Side-chain replacements in a minibinder against an Rrf2 family regulator

The target was an Rrf2 family transcriptional regulator from Pediococcus ethanolidurans.

Target sequence: MKLRLNTRFADAIHTLSLIYVRSDQNINSTQIAGSVNTNPVVIRRLIADLKKANLVATSQGKAKIELVKTPNKITLLEIYEAVDNGHLLNVDTNTNLNCIIGGNIQSVLSDYYKELESNVKQQLAKKTLADMIDKILTNARTKEKNKNEQ

Starting binder sequence: GPKKTFDELTPEQKAEYEKPENSFLVYAAEVRAIREGWAKNLTEEQKAEILKNWPNKIAEFDAFKEAFLSAN

Here is the predicted structure of the unmutated complex.
């Protein structure tokens, strides 16, 4: 059994990018899990969340997974909200409410964390899966040139 | 002699096949991104060259598949 830090947002971008790049193949969750280096069950759960969010669809018989729309129409915010329902920063809700600090810190930090999270979501809404794939393909192309030249 | 199907390959042979396959798939994804209008990190000259060479990349990969399955 492997304990995993919350990397679901990153793994979702990885999964969607791989589905796009290998769209002419019948890529399955086991192959995606190999690339992500995780358990196929984790990838199946991730794909289920992406389906619920209408970011991927499966063909009849689940032989082919495809993006529902082109990568430039999929915001990082859509991906984030599809697979990460937790907060970036969590208030400690177990503080001593009979203390002047412990009784007031939860609401103060909650308000501040909401503001920070709103700013993060605004930035995620400005970026798309296409922005990520474009950089990935650029990096891959550069590595191919370097191998051929040296 | 009859050529092998992909499923008849050993894991080592599948790994050898995957290297040129991955290179081809990256190129195909680039072509698709250009045609879909969102490839931002390419100049117009690079886009034109990629699209010009695409039929050759298809032919090269098809020839690789044929040769690979016949040799293994």
């Amino acid at each position: 059994m492997k304990l995993r830090l919350n990397t679901r947002f990153a793994d979702a971008i990885h999964t969607l990018s791989l589905i796009y790049v290998r769209s002419d193949q019948n890529i399955n969750s086991t192959q995606i899990a190999g690339s992500v280096n995780t358990n196929p069950v984790v990838i199946r759960r991730l794909i289920a969340d992406l389906k619920k969010a209408n970011l991927v669809a499966t063909s009849q018989g689940k032989a082919k997974i495809e993006l529902v729309k082109t990568p430039n129409k999929i915001t990082l915010l859509e991906i984030y909200e599809a697979v990460d329902n937790g907060h970036l920063l969590n208030v400690d809700t177990n503080t001593n409410l009979n203390c002047i600090i412990g009784g007031n810190i939860q609401s103060v930090l909650s308000d501040y964390y909401k503001e920070l999270e709103s700013n993060v979501k605004q930035q995620l809404a400005k970026k798309t899966l296409a922005d990520m794939i474009d950089k990935i393909l650029t990096n891959a192309r550069t590595k191919e040139k370097n191998k051929n030249e040296q | 002699g009859p050529k092998k199907t992909f499923d008849e390959l050993t894991p080592e042979q599948k790994a050898e096949y995957e290297k040129p396959e991955n290179s081809f798939l990256v190129y195909a994804a680039e072509v698709r991104a250009i045609r879909e209008g969102w490839a931002k990190n390419l100049t117009e000259e690079q886009k034109a060259e990629i699209l010009k060479n695409w039929p050759n990349k298809i032919a090269e990969f098809d020839a690789f598949k044929e040769a690979f399955l016949s040799a293994n």

All structures and binding effects described here came from computation, not from measurement.

With p.Glu36Leu and p.Ala39Leu in place, the target was predicted to be engaged far worse than by the starting design, the first incumbent. Glu36, in the binder's first helix, had hydrogen-bonded to target Tyr20 and rested against it and Thr70, while Ala39, in the following loop, had grazed target Asp134. The mutant could not be placed reliably. The added hydrophobic bulk may have suited these polar neighbors poorly, but the two leucines were not tested separately.

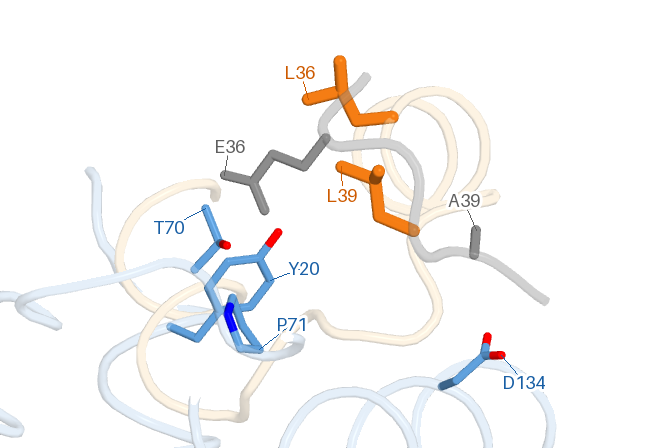
p.Glu36Leu and p.Ala39Leu are overlaid on the earlier pose near target Tyr20, Thr70 and Asp134, with old side chains gray, new ones orange and target residues blue. In every panel, a dashed line is a polar contact in that particular model; the text follows the consensus of the predictions, so the two can differ.

The replacement p.Glu30Ile was expected to weaken the complex greatly. Glu30, in the first helix, had lain against target Leu137 and formed a salt bridge with Arg141, although it was also close to the like charge of Asp134. No dependable binding mode remained. A branched, wholly nonpolar side chain was probably a poor match for a site flanked by charges.

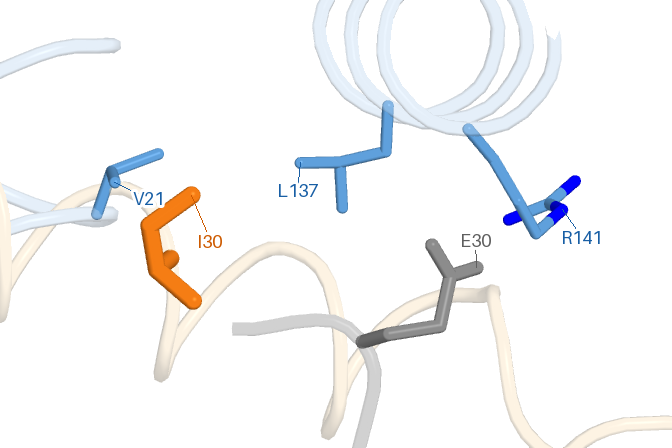
p.Glu30Ile is overlaid on the earlier pose near target Leu137 and Arg141.

The pair p.Val26Lys and p.Glu30Leu was predicted to be strongly affinity-reducing. Val26, a turn earlier in the same helix, had touched target Ala140, and the mutant's position on the target became uncertain. Lysine brought a charge to a nonpolar contact, while leucine again made position 30 hydrophobic. Either could have been responsible.

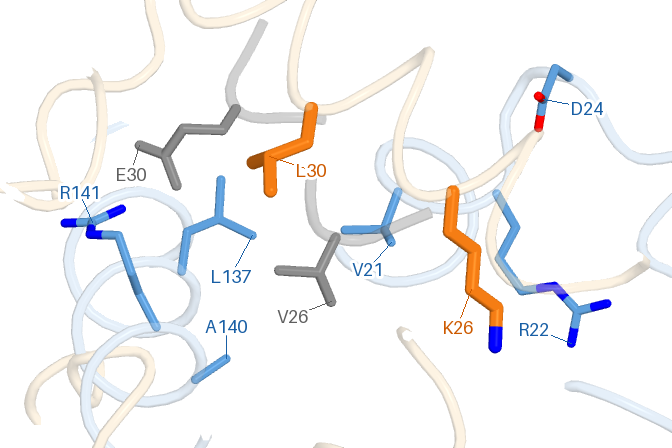
p.Val26Lys and p.Glu30Leu are overlaid on the earlier pose near target Leu137, Ala140 and Arg141.

With p.Ile58Val, modelled engagement was about as good as the incumbent's. Neither side chain at this position in the binder's second helix made a lasting contact with the target, which was consistent with the loss of a methyl group mattering little. The replacement was not retained.

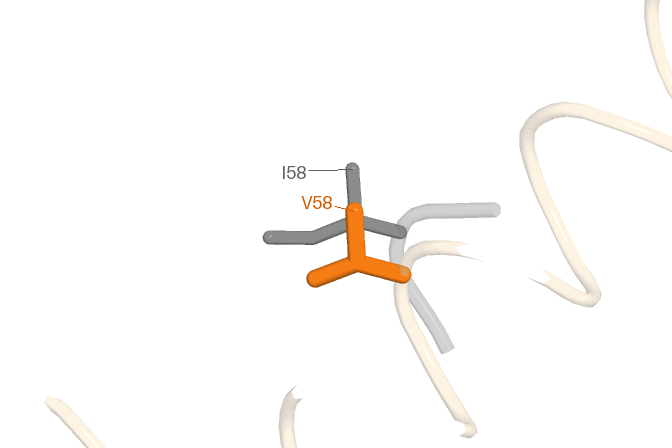
p.Ile58Val is shown with no target residue close enough to be drawn.

Together, p.Ala33Thr and p.Trp38Lys were expected to leave the complex much weaker. The backbone of Ala33, in the first helix, had hydrogen-bonded to target Tyr20. Trp38, in the loop, had spread across target Tyr20, Pro71, Asn72, Ala130, Ile133 and Asp134. No credible complex emerged. A flexible, charged lysine seemed a poor substitute for the broad indole ring, although the β-branched threonine may also have contributed.

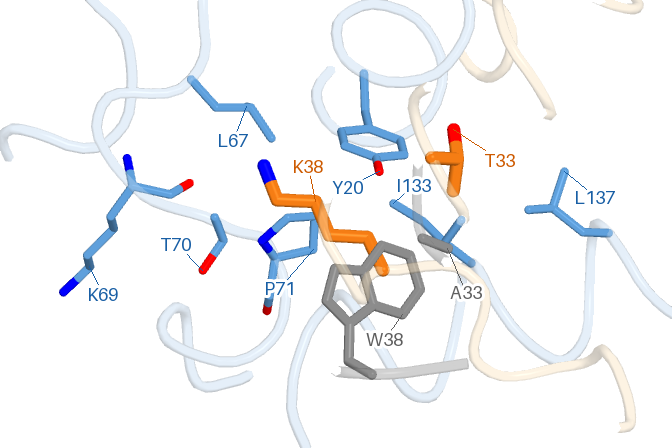
p.Ala33Thr and p.Trp38Lys are overlaid on the earlier pose near target Tyr20, Pro71 and Ile133.

The loop replacements p.Trp38Glu and p.Asn41His were computed to reduce affinity sharply. Binder Asn41 had leaned on target Asp134 and shared a backbone hydrogen bond with it. The mutant had no well-defined placement. Glutamate removed the indole and put a negative charge near Asp134, a plausible cause that could not be separated from the effect of the bulkier histidine.

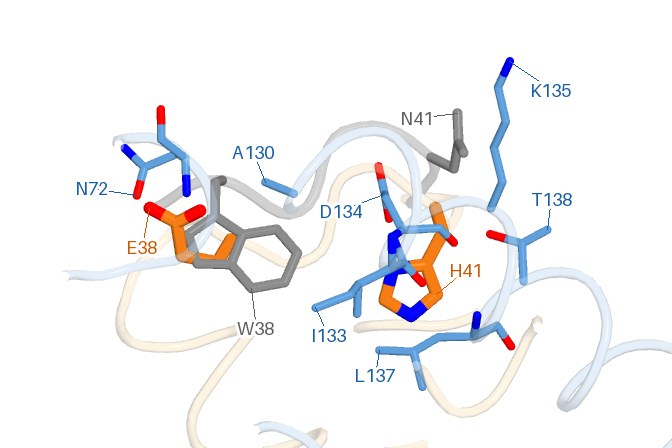
p.Trp38Glu and p.Asn41His are overlaid on the earlier pose near target Asn72, Ile133 and Asp134.

A mutant carrying p.Glu21Lys was predicted to engage the target about as well as the incumbent. Glu21, in the first helix, had formed a salt bridge with target Arg22, and lysine instead set a like charge beside it. Binder Glu18 took over the bridge, which may have offset the reversal. The incumbent was kept.

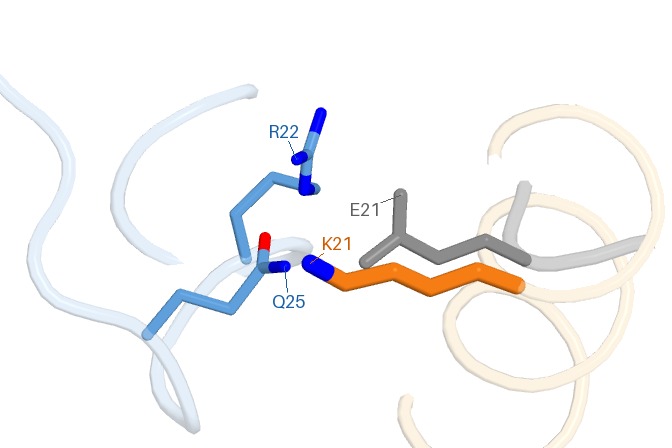
p.Glu21Lys is shown near target Arg22 and Gln25.

The combination of p.Ala29Asp and p.Ala33Leu was expected to weaken the complex severely. Ala29, in the first helix, had nestled against target Val21 and Leu137, a turn away from the backbone bond between Ala33 and target Tyr20. The mutant's pose was unreliable. Burying a carboxylate between aliphatic side chains was the likelier penalty, but the leucine was not assessed alone.

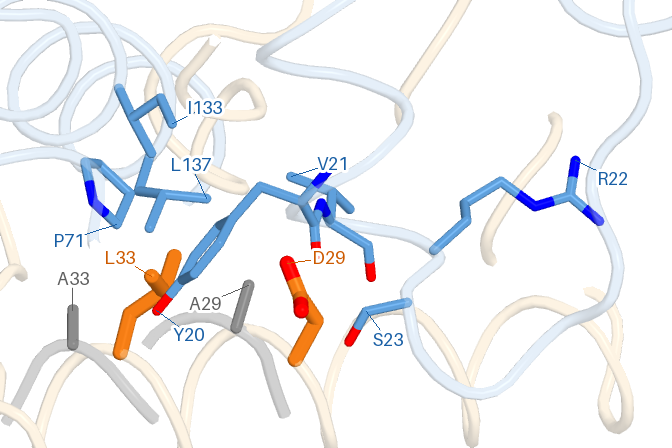
p.Ala29Asp and p.Ala33Leu are overlaid on the earlier pose near target Tyr20, Val21 and Leu137.

The pair p.Asn22Met and p.Glu30Gln was predicted to be strongly affinity-enhancing. Binder Asn22, in the first helix, had made no persistent contact, whereas methionine brushed target Leu18, Val21 and Arg22. Gln30 kept the contact with target Leu137 and gave up both the Arg141 salt bridge and the like-charge approach to Asp134. Elsewhere, binder Asn41 gained a hydrogen bond to Asp134 and a contact with Thr138, and Ala29 met target Tyr20 while Glu36 stopped packing against it. Relief of repulsion and added nonpolar contact could both have helped, and their shares were unresolved. This mutant became the incumbent.

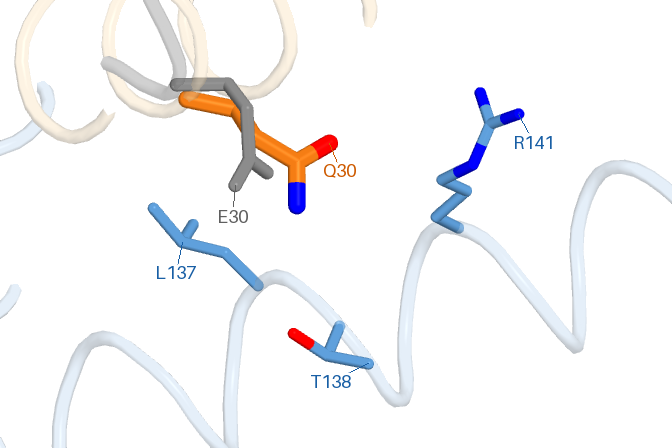
p.Glu30Gln is shown near target Leu137, Thr138 and Arg141.

With p.Glu36Asp added, the target was predicted to be engaged better than by the incumbent. The shorter side chain lost the hydrogen bond to target Tyr20 and only skimmed that residue. The contacts did not explain the gain, although they suggested that this bond was dispensable. The replacement was carried forward.

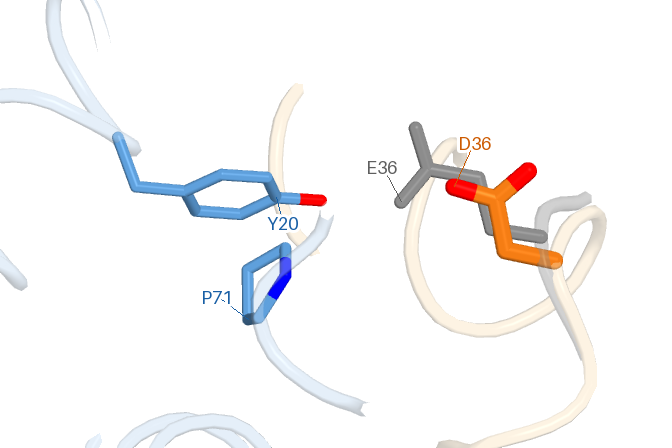
p.Glu36Asp is shown near target Tyr20 and Pro71.

The replacements p.Trp38Phe and p.Leu42Ala were expected to weaken the complex greatly. Trp38 had still covered the patch that included target Tyr20, Pro71 and Ile133, while Leu42, also in the loop, had only lightly touched target Thr138. No trustworthy placement was found. The smaller ring may have filled the patch inadequately, or the loop may have needed the leucine to hold its shape.

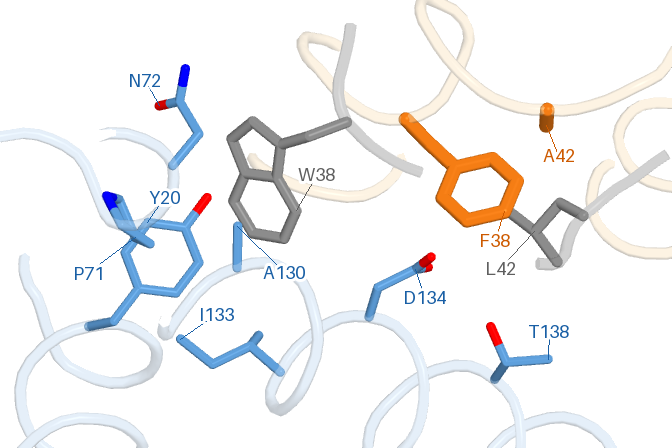
p.Trp38Phe and p.Leu42Ala are overlaid on the earlier pose near target Tyr20, Pro71, Ile133 and Thr138.

For p.Glu21Lys with p.Arg32Gln, the prediction was a large loss of affinity. Glu21 had paired with target Arg22, and Arg32, in the first helix, had hydrogen-bonded to target Ser23 and the backbone of Tyr20. The mutant's binding mode was uncertain. Because p.Glu21Lys alone had been about neutral, albeit in the starting design, suspicion fell on the glutamine, which lacked the reach and the guanidinium donors of arginine.

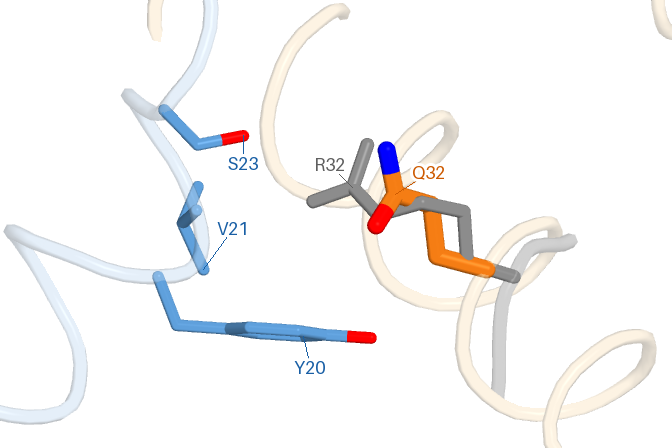
p.Arg32Gln is shown near target Tyr20, Val21 and Ser23.

With p.Gln30Asp, modelled engagement was far poorer than the incumbent's. Gln30 had rested on target Leu137, and the mutant could not be positioned with confidence. Aspartate restored a negative charge near target Asp134 on a shorter side chain. Since glutamate had supported a complex in the starting design, length probably mattered in addition to charge.

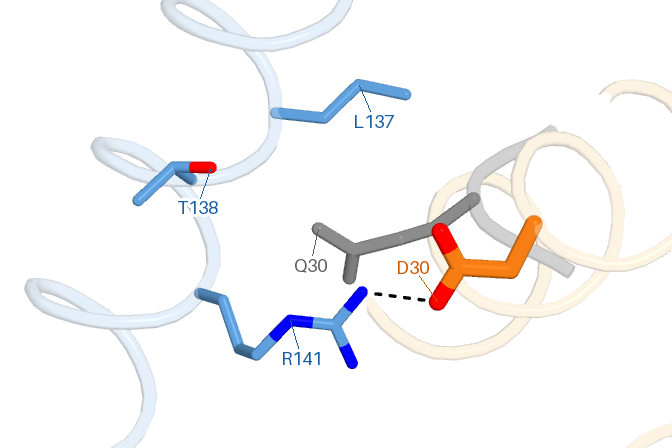
p.Gln30Asp is shown near target Leu137, Thr138 and Arg141.

Together, p.Val26Met and p.Ala33Phe were expected to strengthen the complex. Val26 had by then made only glancing contact with target Val21 and Leu137, and methionine settled against both. Ala33 had scarcely reached target Tyr20, whereas phenylalanine lay against Tyr20, Ala130, Ile133, Asp134 and Leu137. Nearby, binder Ala29 shifted from Tyr20 and Val21 to Leu137, Arg32 exchanged its Ser23 hydrogen bond for a further one to Tyr20, and Trp38 reached target Thr70. Better filling of a largely hydrophobic surface was the likely explanation, though neither replacement was isolated. Both entered the incumbent.

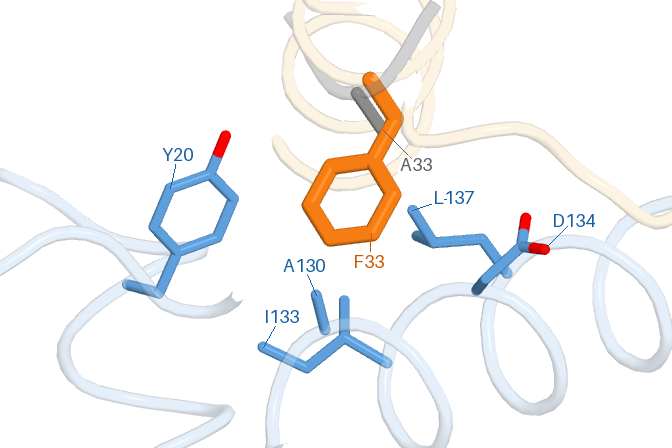
p.Ala33Phe is shown near target Tyr20, Ala130, Ile133, Asp134 and Leu137.

The single replacement p.Arg32Ile was predicted to be strongly affinity-reducing. Arg32 had lain along target Tyr20 and hydrogen-bonded to both its backbone and its side chain. With isoleucine, which could form neither bond, no reliable complex was obtained. Taken with the glutamine mutant, this suggested a need for both length and hydrogen-bond donors.

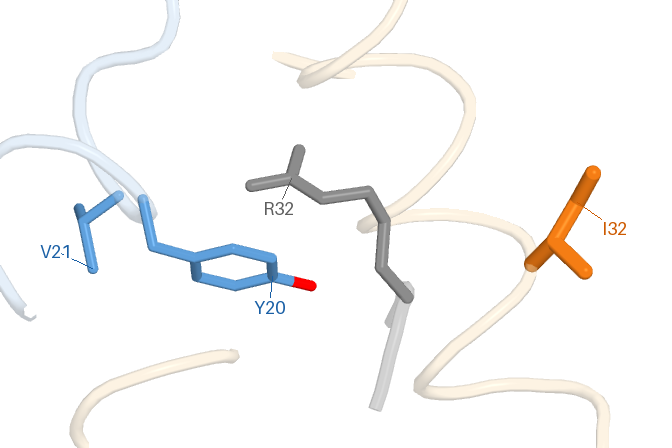
p.Arg32Ile is overlaid on the earlier pose near target Tyr20 and Val21.

With p.Asn41Phe in place, the target was predicted to be engaged far worse than by the incumbent. Asn41 had tied the binder's loop to target Asp134 through backbone and side-chain hydrogen bonds while touching Thr138. The mutant's placement was indeterminate. As with the earlier histidine, a ring may have been too bulky here, and phenylalanine also offered the carboxylate no side-chain donor.

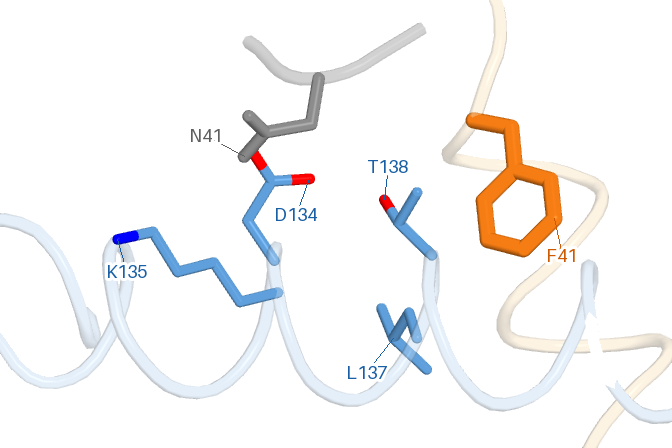
p.Asn41Phe is overlaid on the earlier pose near target Asp134 and Thr138.

The pair p.Met26Phe and p.Leu42Phe was expected to weaken the complex substantially. Met26 had fitted against target Val21 and Leu137, while Leu42 had lain at the fringe of target Thr138 and Arg141. No convincing pose resulted. Rigid rings may have crowded sites that accommodated aliphatic chains, but it was unclear which position was responsible.

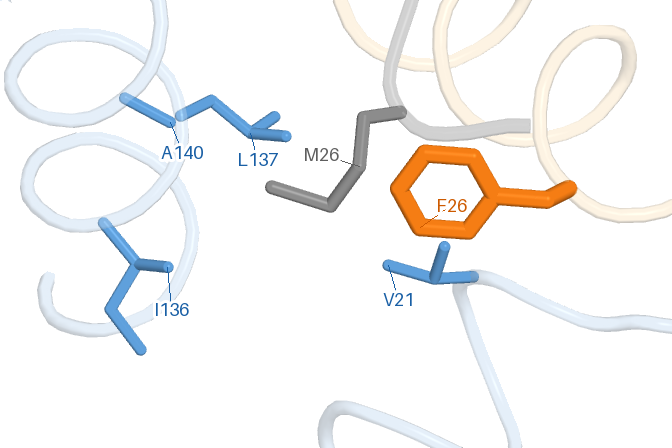
p.Met26Phe is overlaid on the earlier pose near target Val21, Leu137 and Ala140.

The replacements p.Met26Leu and p.Phe33Val were computed to reduce affinity. Leu26 kept the contact with target Val21 but lost Leu137, and Val33 kept Tyr20 and Asp134 but lost Ala130, Ile133 and Leu137. Binder Ala29 and Trp38 picked up target Val21 and Ala130, respectively, while Arg32 lost its side-chain bond to Tyr20. The shorter residues apparently covered the hydrophobic surface less fully, although their separate effects were unknown.

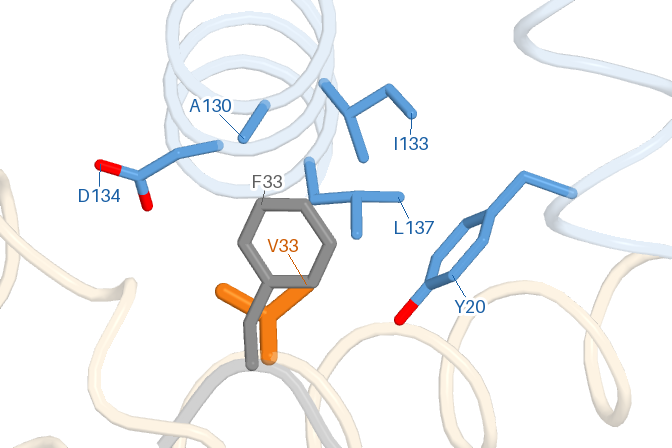
p.Phe33Val is shown near target Tyr20, Ala130, Ile133, Asp134 and Leu137.

With p.Gln30Gly, predicted engagement fell far below the incumbent's. Glycine removed the side chain that had lain on target Leu137, and the mutant had no secure placement. Its flexibility may also have destabilized the binder's first helix.

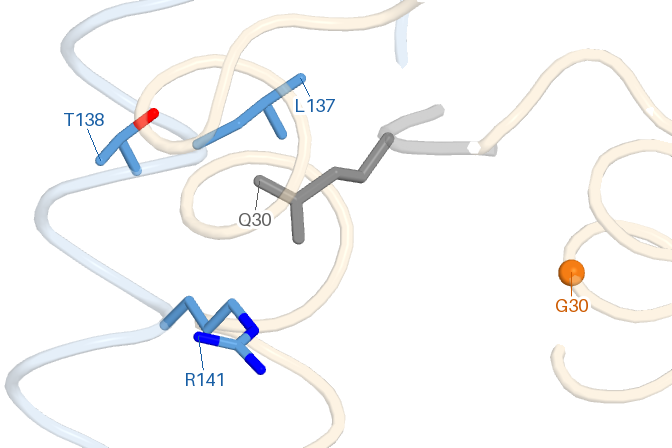
p.Gln30Gly is overlaid on the earlier pose near target Leu137, Thr138 and Arg141.

The best design overall carried p.Asn22Met, p.Val26Met, p.Glu30Gln, p.Ala33Phe and p.Glu36Asp. Its interface was modelled with confidence, and it was predicted to bind far better than the starting design.

Final binder sequence: GPKKTFDELTPEQKAEYEKPEMSFLMYAAQVRFIRDGWAKNLTEEQKAEILKNWPNKIAEFDAFKEAFLSAN

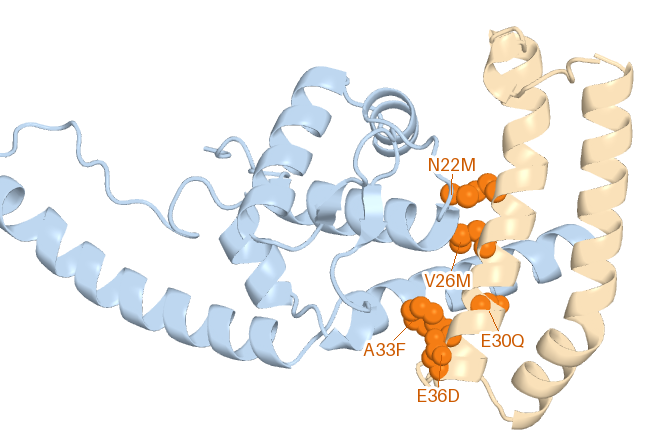
The final complex is shown with the target pale blue, the binder pale orange and the side chains that differ from the start as orange spheres.

The predictions favored a binder whose first helix covered target Tyr20, Val21, Ile133 and Leu137 with well-fitted nonpolar side chains. The preferred set was a flexible methionine at binder position 26, a small alanine at 29 and an aromatic ring at 33, with Met22 and Leu25 against target Arg22. In the loop, Trp38 rested on target Thr70, Pro71 and Asn72. Every mutant lacking this tryptophan fared far worse, though each carried a second replacement.

The favored polar anchors were binder Arg32, bonded to target Tyr20, and Asn41, bonded to target Asp134 alongside the backbone of Lys40. Position 30 suited a long polar side chain, with glutamine in the best design, and position 36 did better with aspartate than with glutamate. At the margins, binder Glu49 and Ile50 met target Arg141, while the salt bridge from Glu21 to target Arg22 appeared replaceable. The predictions argued against branched hydrophobic, short acidic or absent side chains at position 30, against shortening Arg32 and against rings at 41. Less conclusively, because the evidence came from paired replacements, they also disfavored charges at 26, 29 and 38.